# Mutations in a minibinder against an Hpt domain

The target is an Hpt domain-containing protein from Gammaproteobacteria.

Target sequence: MSIDLSQFHQVFFEESFEGLDMMESSLLALDLAKVDAETINTIFRAAHSIKGGAGTFGFLQISNFTHVVETLLDEIRAGERDIEQNHVELFLLCVDCLRGLMSDLQAGTEPDMSQADDLKAQFEAILVASKSSAEDKVEDAAVSAEDSSGSEGSEGSDIKGWKI

Starting binder sequence: SPSLPPGATGIEYLMEIIKSIERVGQIEREIPQTYQSLGRSHAALAEARRAGSDEASIQLAERRIAQLNAKLARAKRDLKEEKAYLRTLL

Structure prediction before any mutation:
Amino acid sequence: MSIDLSQFHQVFFEESFEGLDMMESSLLALDLAKVDAETINTIFRAAHSIKGGAGTFGFLQISNFTHVVETLLDEIRAGERDIEQNHVELFLLCVDCLRGLMSDLQAGTEPDMSQADDLKAQFEAILVASKSSAEDKVEDAAVSAEDSSGSEGSEGSDIKGWKI
Amino acid sequence: SPSLPPGATGIEYLMEIIKSIERVGQIEREIPQTYQSLGRSHAALAEARRAGSDEASIQLAERRIAQLNAKLARAKRDLKEEKAYLRTLL
């Protein structure tokens, strides 16, 4: 008796669909005037699980796409970024996209990554813009001569004296 | 004469039929998922109105519903077009 690969993947797809449904319901219930941290955590955990499972089963394009979604959610969860209406709308589009990709994989067909690639670019633009803005906040500035590319991750520094 | 060499043309035609069948299936699976999301969004809008949620939350749900209706209309149109294309291949 050989292992039925569809059964092995079926658990991943079922859990992913449940996670996507939870993300959608949580996003729709989110009160932007009073953001509930546990609601953000619920959305983050679902994205994190989908990313990990996609990577485990070798769906790397889906894992890479979900990674940018997770990254923005992590900034929001960490308090580094306020969640806004355009972010919620973009997350809902990503839920739609992931649901379609999972449905196609479950059906054994090659998913069309064109929507995911477009959405990923939109997330990347948001993440890059925040890095430009973050330089207003105190840290980091190119940090002077310590810009050496040692293997250490740099930590924020409060370098305002960089430039006036 | 009945040409049966495995010409690239014959294989390419078969692959195009298979791709068209896959596209039909993708759209056919998208439609019920979109209806389910519409249902969640209508429920969220009704709850936001009942709870007196702020205008931004109500507008979010309204824009989501409009987006999903547009997606559904496009999916139905694309399905009709892809099925017609598939018929030209068969």

All structures and mutational effects described here come from computation, and none has been measured by experiment.

## 1. Arginine 29 to tyrosine, arginine 40 to lysine

The predicted consequence of these mutations is a large loss of binding. In the binder's first helix, Arg29 forms a salt bridge with target Asp104 and hydrogen bonds with Ser103 and Thr109, while Arg40 pairs with target Asp21 and Glu24. The variant cannot be placed reliably, and either mutation could be responsible. The starting design remains the parent sequence.

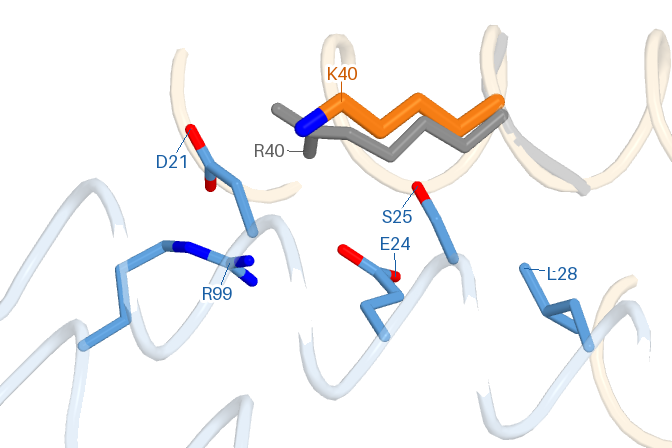
Arginine 40 to lysine, overlaid on the parent pose, with the old side chain gray, the new one orange and target residues, including Asp21 and Glu24, blue. Here and below, any dashes link polar atoms that lie close in one sampled model; the description keeps to bonds found in a majority of the models.

## 2. Serine 41 to threonine, arginine 64 to alanine

This variant's computed affinity is far below that of the parent sequence, which stays. Ser41 only grazes target Leu28, but Arg64, in the second helix, bridges target Glu24 and Asp96 and rests against Leu92. Alanine cannot form those salt bridges, a plausible reason why no dependable complex emerges, although threonine may contribute.

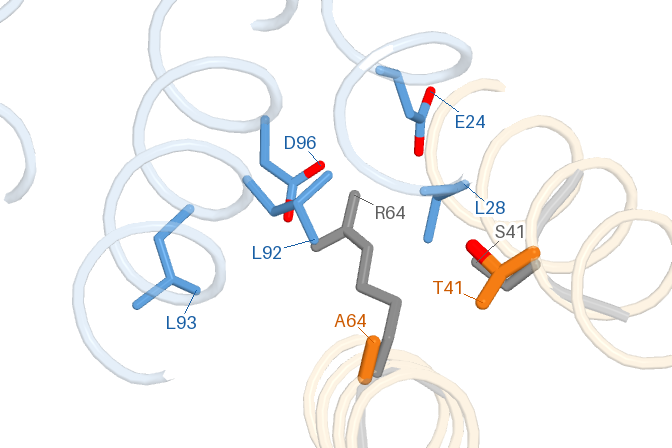
Serine 41 to threonine and arginine 64 to alanine, overlaid near target Glu24, Leu28 and Asp96.

## 3. Leucine 60 to tyrosine

As modelled, this mutation is a severe loss for binding and is discarded. Leu60, in the second helix, lies against target Val88 and Glu89, whereas the variant finds no convincing position. Tyrosine's hydroxyl may be hard to accommodate there.

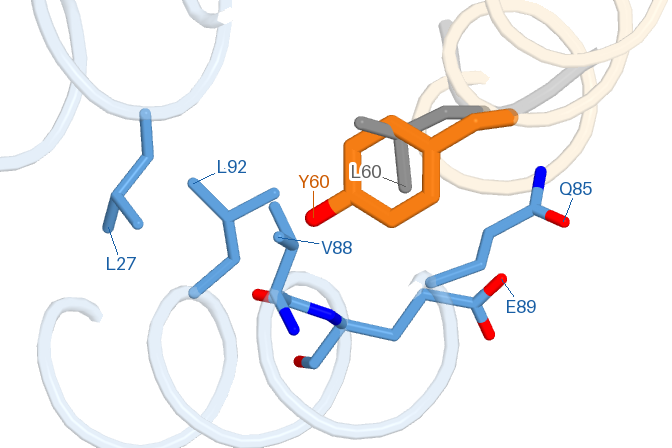
Leucine 60 to tyrosine, overlaid near target Val88 and Glu89.

## 4. Glutamine 67 to serine

The variant is dropped, since it is predicted to bind far worse. Gln67, in the second helix, only brushes target Leu93 and Asp96, yet shortening it leaves the complex poorly defined. The contacts do not explain so large an effect.

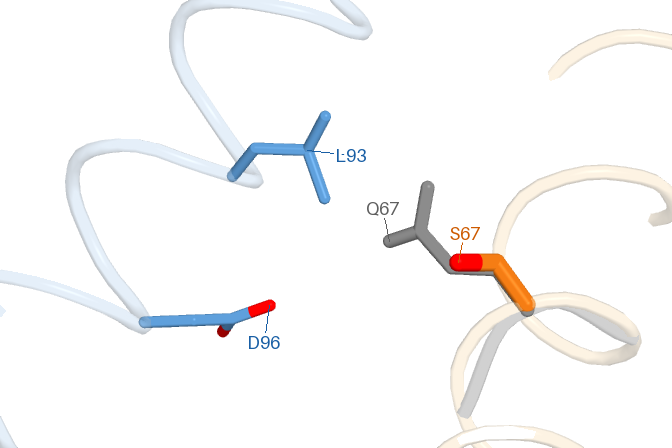
Glutamine 67 to serine, overlaid near target Leu93 and Asp96.

## 5. Aspartate 54 to glutamate, leucine 60 to proline

The model suggests that this pair greatly hinders recognition, and the parent sequence stands. Glutamate keeps a negative charge in the binder loop that faces target Asp31. Proline removes the leucine that meets target Val88 and Glu89 and may distort the helix. No reliable structure results, and the two effects cannot be separated.

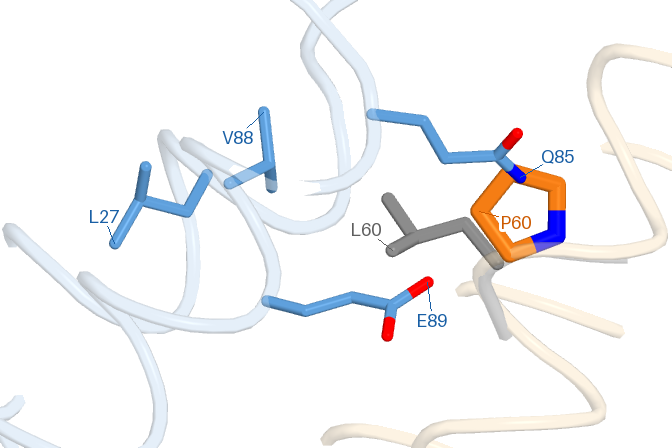
Leucine 60 to proline, overlaid near target Val88 and Glu89.

## 6. Glutamine 59 to tyrosine, arginine 64 to lysine

With these second-helix mutations, predicted binding weakens sharply, so neither is kept. Gln59 has only marginal contact with target Gln85, and the variant's placement is uncertain. Lysine preserves the charge of Arg64 but may not span target Glu24 and Asp96 as the broad guanidinium group does. The tyrosine could also be at fault.

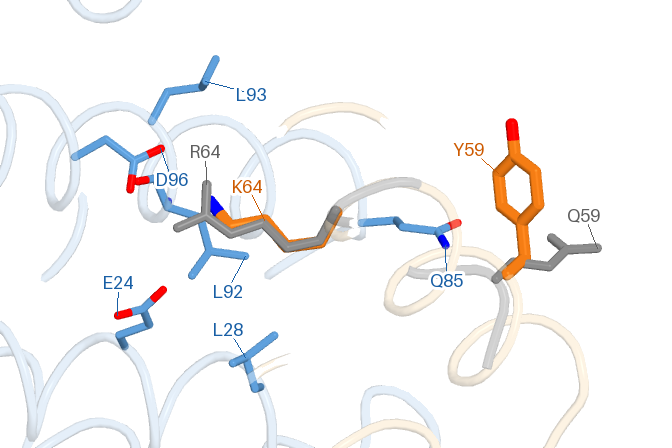
Glutamine 59 to tyrosine and arginine 64 to lysine, overlaid near target Glu24, Gln85 and Asp96.

## 7. Serine 41 to phenylalanine, alanine 56 to glutamine

The computed consequence for complex formation is a loss, and the pair is set aside. The binder adopts a different pose, in which position 41 leaves target Leu28 for Phe8, Val11, Phe12 and Phe57. Binder position 56 loses its backbone hydrogen bond to target Gln85 and makes no lasting contact. The new ring may favor a competing hydrophobic patch.

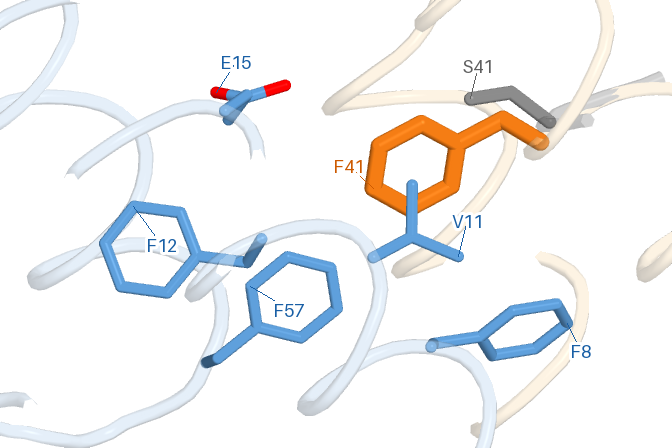
Serine 41 to phenylalanine near target Phe8, Val11, Phe12 and Phe57, with the old binder overlaid on the new pose.

## 8. Arginine 63 to serine, glutamine 67 to methionine

Modelled affinity appears much lower than that of the parent sequence, which is retained. Serine cannot reproduce the salt bridge from binder Arg63 to target Glu89, and methionine removes an amide near target Asp96. Either second-helix change could explain why the variant has no settled binding mode.

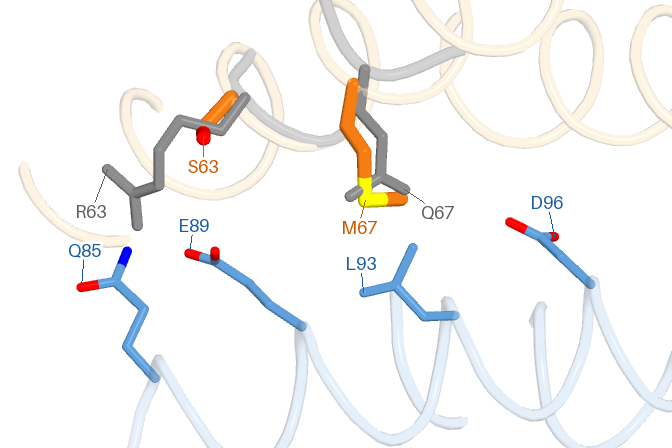
Arginine 63 to serine and glutamine 67 to methionine, overlaid near target Glu89, Leu93 and Asp96.

## 9. Serine 57 to histidine

By prediction, this mutation is a large gain for binding, and the variant becomes the parent sequence. Ser57, early in the second helix, scarcely reaches target Leu30 and Asp31. Histidine forms a hydrogen bond to the backbone of target Leu28, so its longer reach probably anchors the binder where a target helix gives way to a loop.

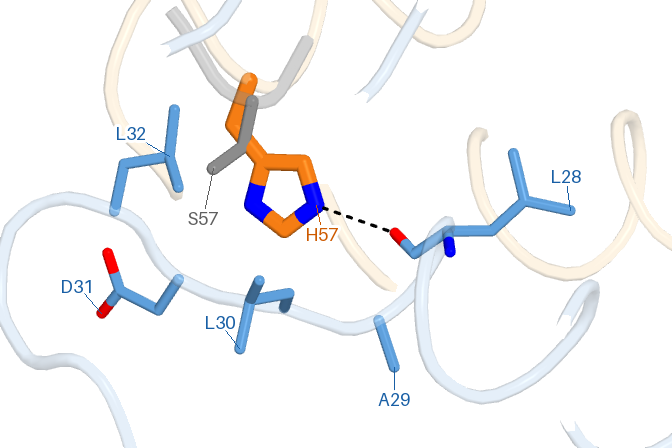
Serine 57 to histidine beside target Leu28, Leu30 and Asp31.

## 10. Glutamine 26 to arginine

This variant brings neither gain nor loss in predicted binding and is not carried forward. Gln26, in the first helix, leans on target Asp104. Arginine keeps that contact, adding a salt bridge to it and a hydrogen bond to the backbone of target Glu110. The cost of desolvating and ordering a long charged side chain may cancel the benefit.

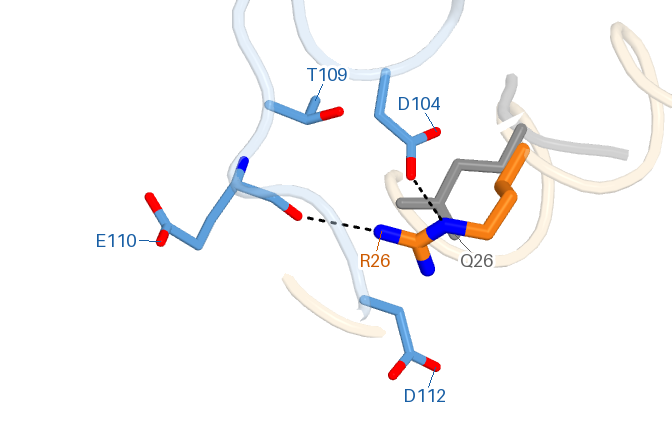
Glutamine 26 to arginine beside target Asp104 and Glu110.

## 11. Lysine 19 to arginine, arginine 40 to lysine

The model indicates that this exchange strongly impairs recognition, and it is rejected. Binder position 19 has no persistent target contact with either residue. Lys40 retains the salt bridges to target Asp21 and Glu24 but no longer packs against Asp21. Arginine's shape may matter beyond its charge, though this small difference hardly explains the result, and neither mutation is tested alone.

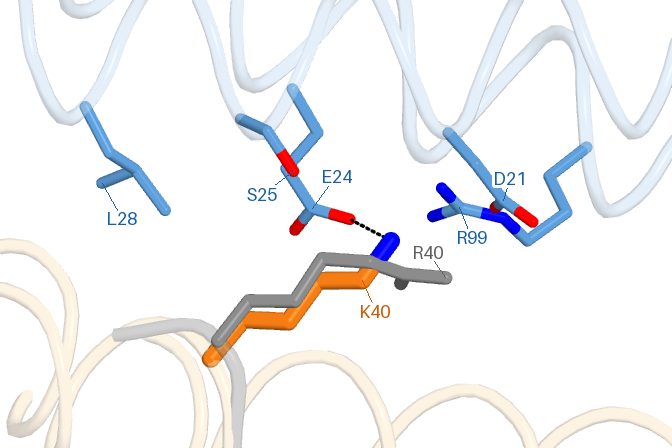
Arginine 40 to lysine beside target Asp21, Glu24 and Arg99.

## 12. Glutamine 33 to asparagine, leucine 60 to phenylalanine

With this pair, computed binding holds about steady, and the parent sequence is unchanged. Asn33, in the first helix, stays against target Arg99 and adds a hydrogen bond to Ser103. Phe60 keeps leucine's current contacts with target Gln85, Val88 and Glu89 and also reaches Leu28 and Leu92. However, binder Arg29 and Ala56 lose their hydrogen bonds to target Ser103 and Gln85, respectively, perhaps offsetting these additions.

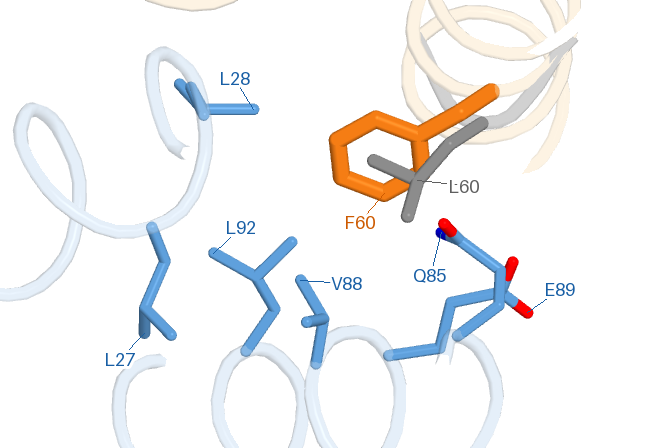
Leucine 60 to phenylalanine beside target Leu28, Val88 and Leu92.

## 13. Alanine 56 to tyrosine

This mutation makes no real difference to predicted complex formation and is not adopted. Tyrosine trades the backbone hydrogen bond to target Gln85 for packing against Leu32 and Gln85. Binder His57 shifts its hydrogen bonding from the backbone of target Leu28 to that of Ala29 and Leu30, and binder Leu60 loses contact with target Gln85. The interface seems merely rearranged.

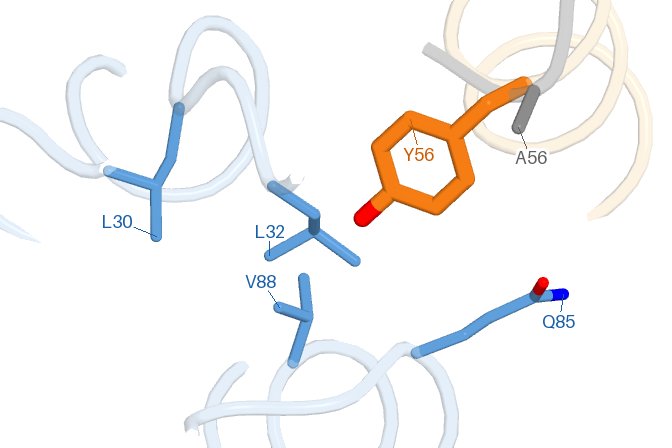
Alanine 56 to tyrosine beside target Leu32 and Gln85.

## 14. Serine 37 to tyrosine

The variant's expected affinity is far lower than that of the parent sequence, so serine stays. From the first helix, Ser37 forms hydrogen bonds with both target Glu24 and Arg99. Tyrosine is probably too large to put its hydroxyl in the same place, and no trustworthy complex is obtained.

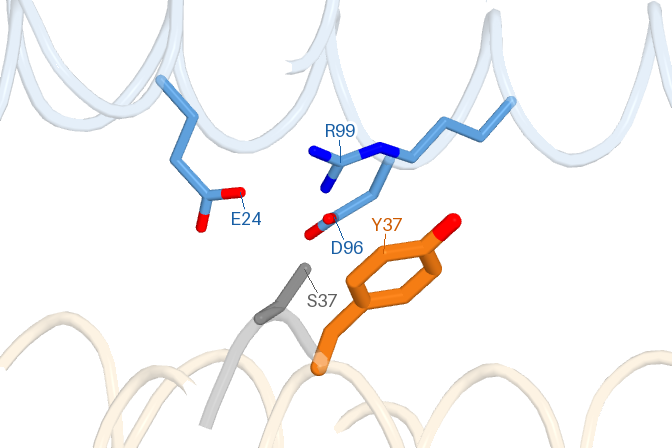
Serine 37 to tyrosine beside target Glu24, Asp96 and Arg99.

## 15. Lysine 19 to aspartate, lysine 71 to serine

On the computed evidence, this step is a heavy loss for binding and is abandoned. Lys19, in the first helix, has no stable target contact, and Lys71, in the second, only skims target Asp96, yet the variant cannot be positioned with confidence. Direct contacts explain little, but reduced positive charge may lessen attraction to this acidic surface.

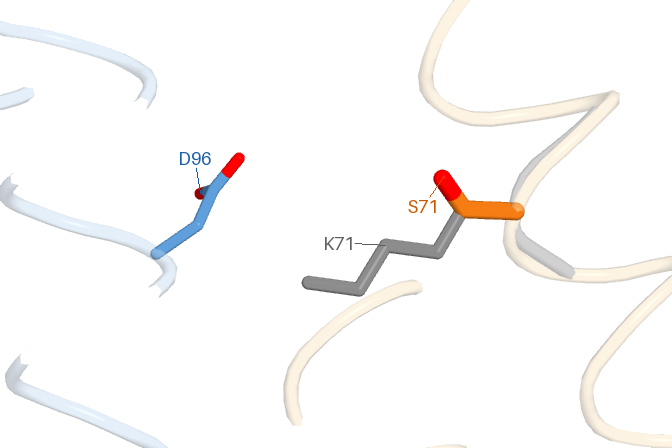
Lysine 71 to serine, overlaid near target Asp96.

## 16. Aspartate 54 to serine, alanine 61 to leucine

This variant is predicted to bind better and is kept as the parent sequence. In the binder loop, Ser54 replaces a like-charge encounter with target Asp31 by hydrogen bonds to it, one involving backbone. Leu61 reaches from the second helix to target Leu28, where alanine made no steady contact. Binder His57 also settles against target Ala29, Leu30 and Asp31, although binder Arg29 loses its hydrogen bond to target Ser103. Both mutations may contribute.

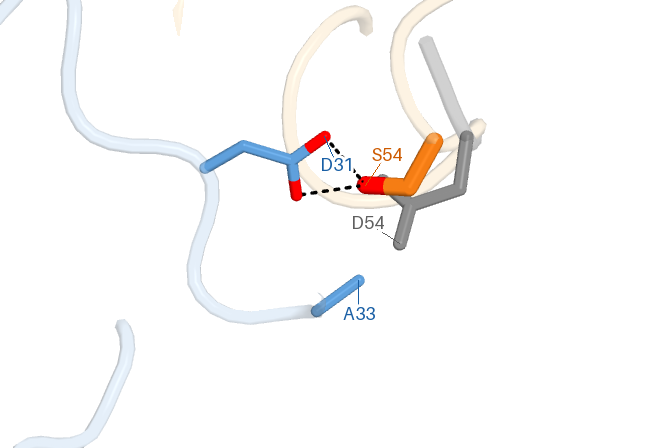
Aspartate 54 to serine beside target Asp31 and Ala33.

## 17. Serine 54 to arginine, arginine 63 to proline

The model suggests that these mutations hinder recognition, and neither is retained. Arg54 touches target Ala33 but gives up the hydrogen bonds to Asp31. Pro63 forfeits the salt bridge to target Glu89 and may strain the helix. Binder Ala56 also loses its bond to target Gln85, and His57 its packing against target Leu30 and Asp31.

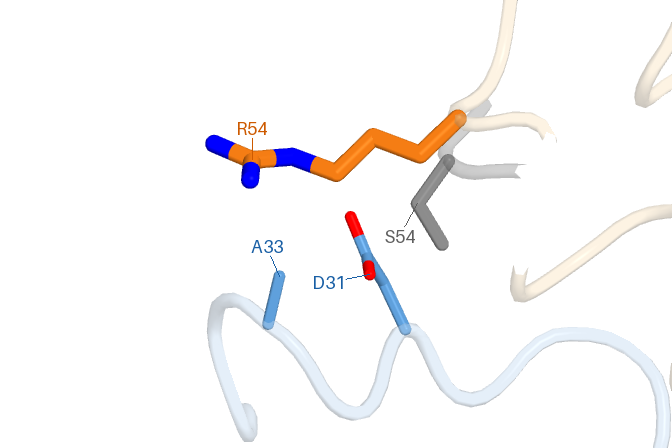
Serine 54 to arginine beside target Asp31 and Ala33.

## What the target asks of a binder

The best design comes from step 16 and combines serine 57 to histidine, aspartate 54 to serine and alanine 61 to leucine. It is predicted to bind far better than the start, with a confidently modelled interface.

Final sequence: SPSLPPGATGIEYLMEIIKSIERVGQIEREIPQTYQSLGRSHAALAEARRAGSSEAHIQLLERRIAQLNAKLARAKRDLKEEKAYLRTLL

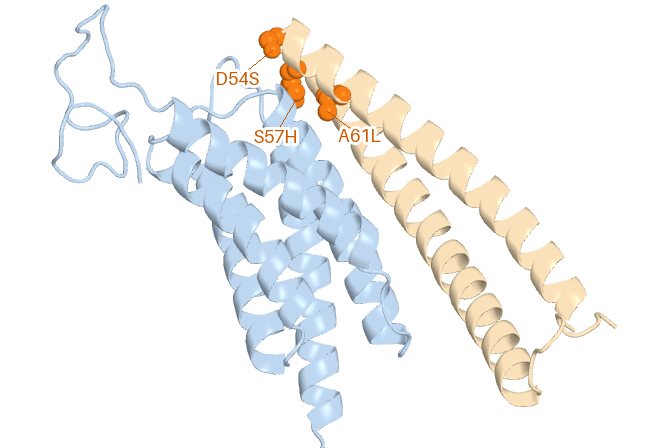
The final complex, with the target pale blue, the binder pale orange and side chains that differ from the start as orange spheres.

The predictions favor a binder that meets the target's carboxylates with arginines: position 29 at Asp104, 40 at Asp21 and Glu24, 63 at Glu89, and 64 at Glu24 and Asp96. Every variant replacing one fares worse, even with lysine, though each also carries a second mutation. Binder position 37 appears to need a small hydrogen-bonding side chain, position 60 a hydrophobic one such as leucine or phenylalanine, and position 67 glutamine rather than serine.

The predicted gains lie along target Leu28 to Asp31, where binder His57 helps by itself and Ser54 and Leu61 help as a pair. Larger side chains at binder positions 26 and 56 bring no benefit. The predictions disfavor tyrosine at 37 or 60 and, less certainly, proline in the second helix, an aromatic ring at 41, an acid facing target Asp31 and the removal of peripheral positive charge.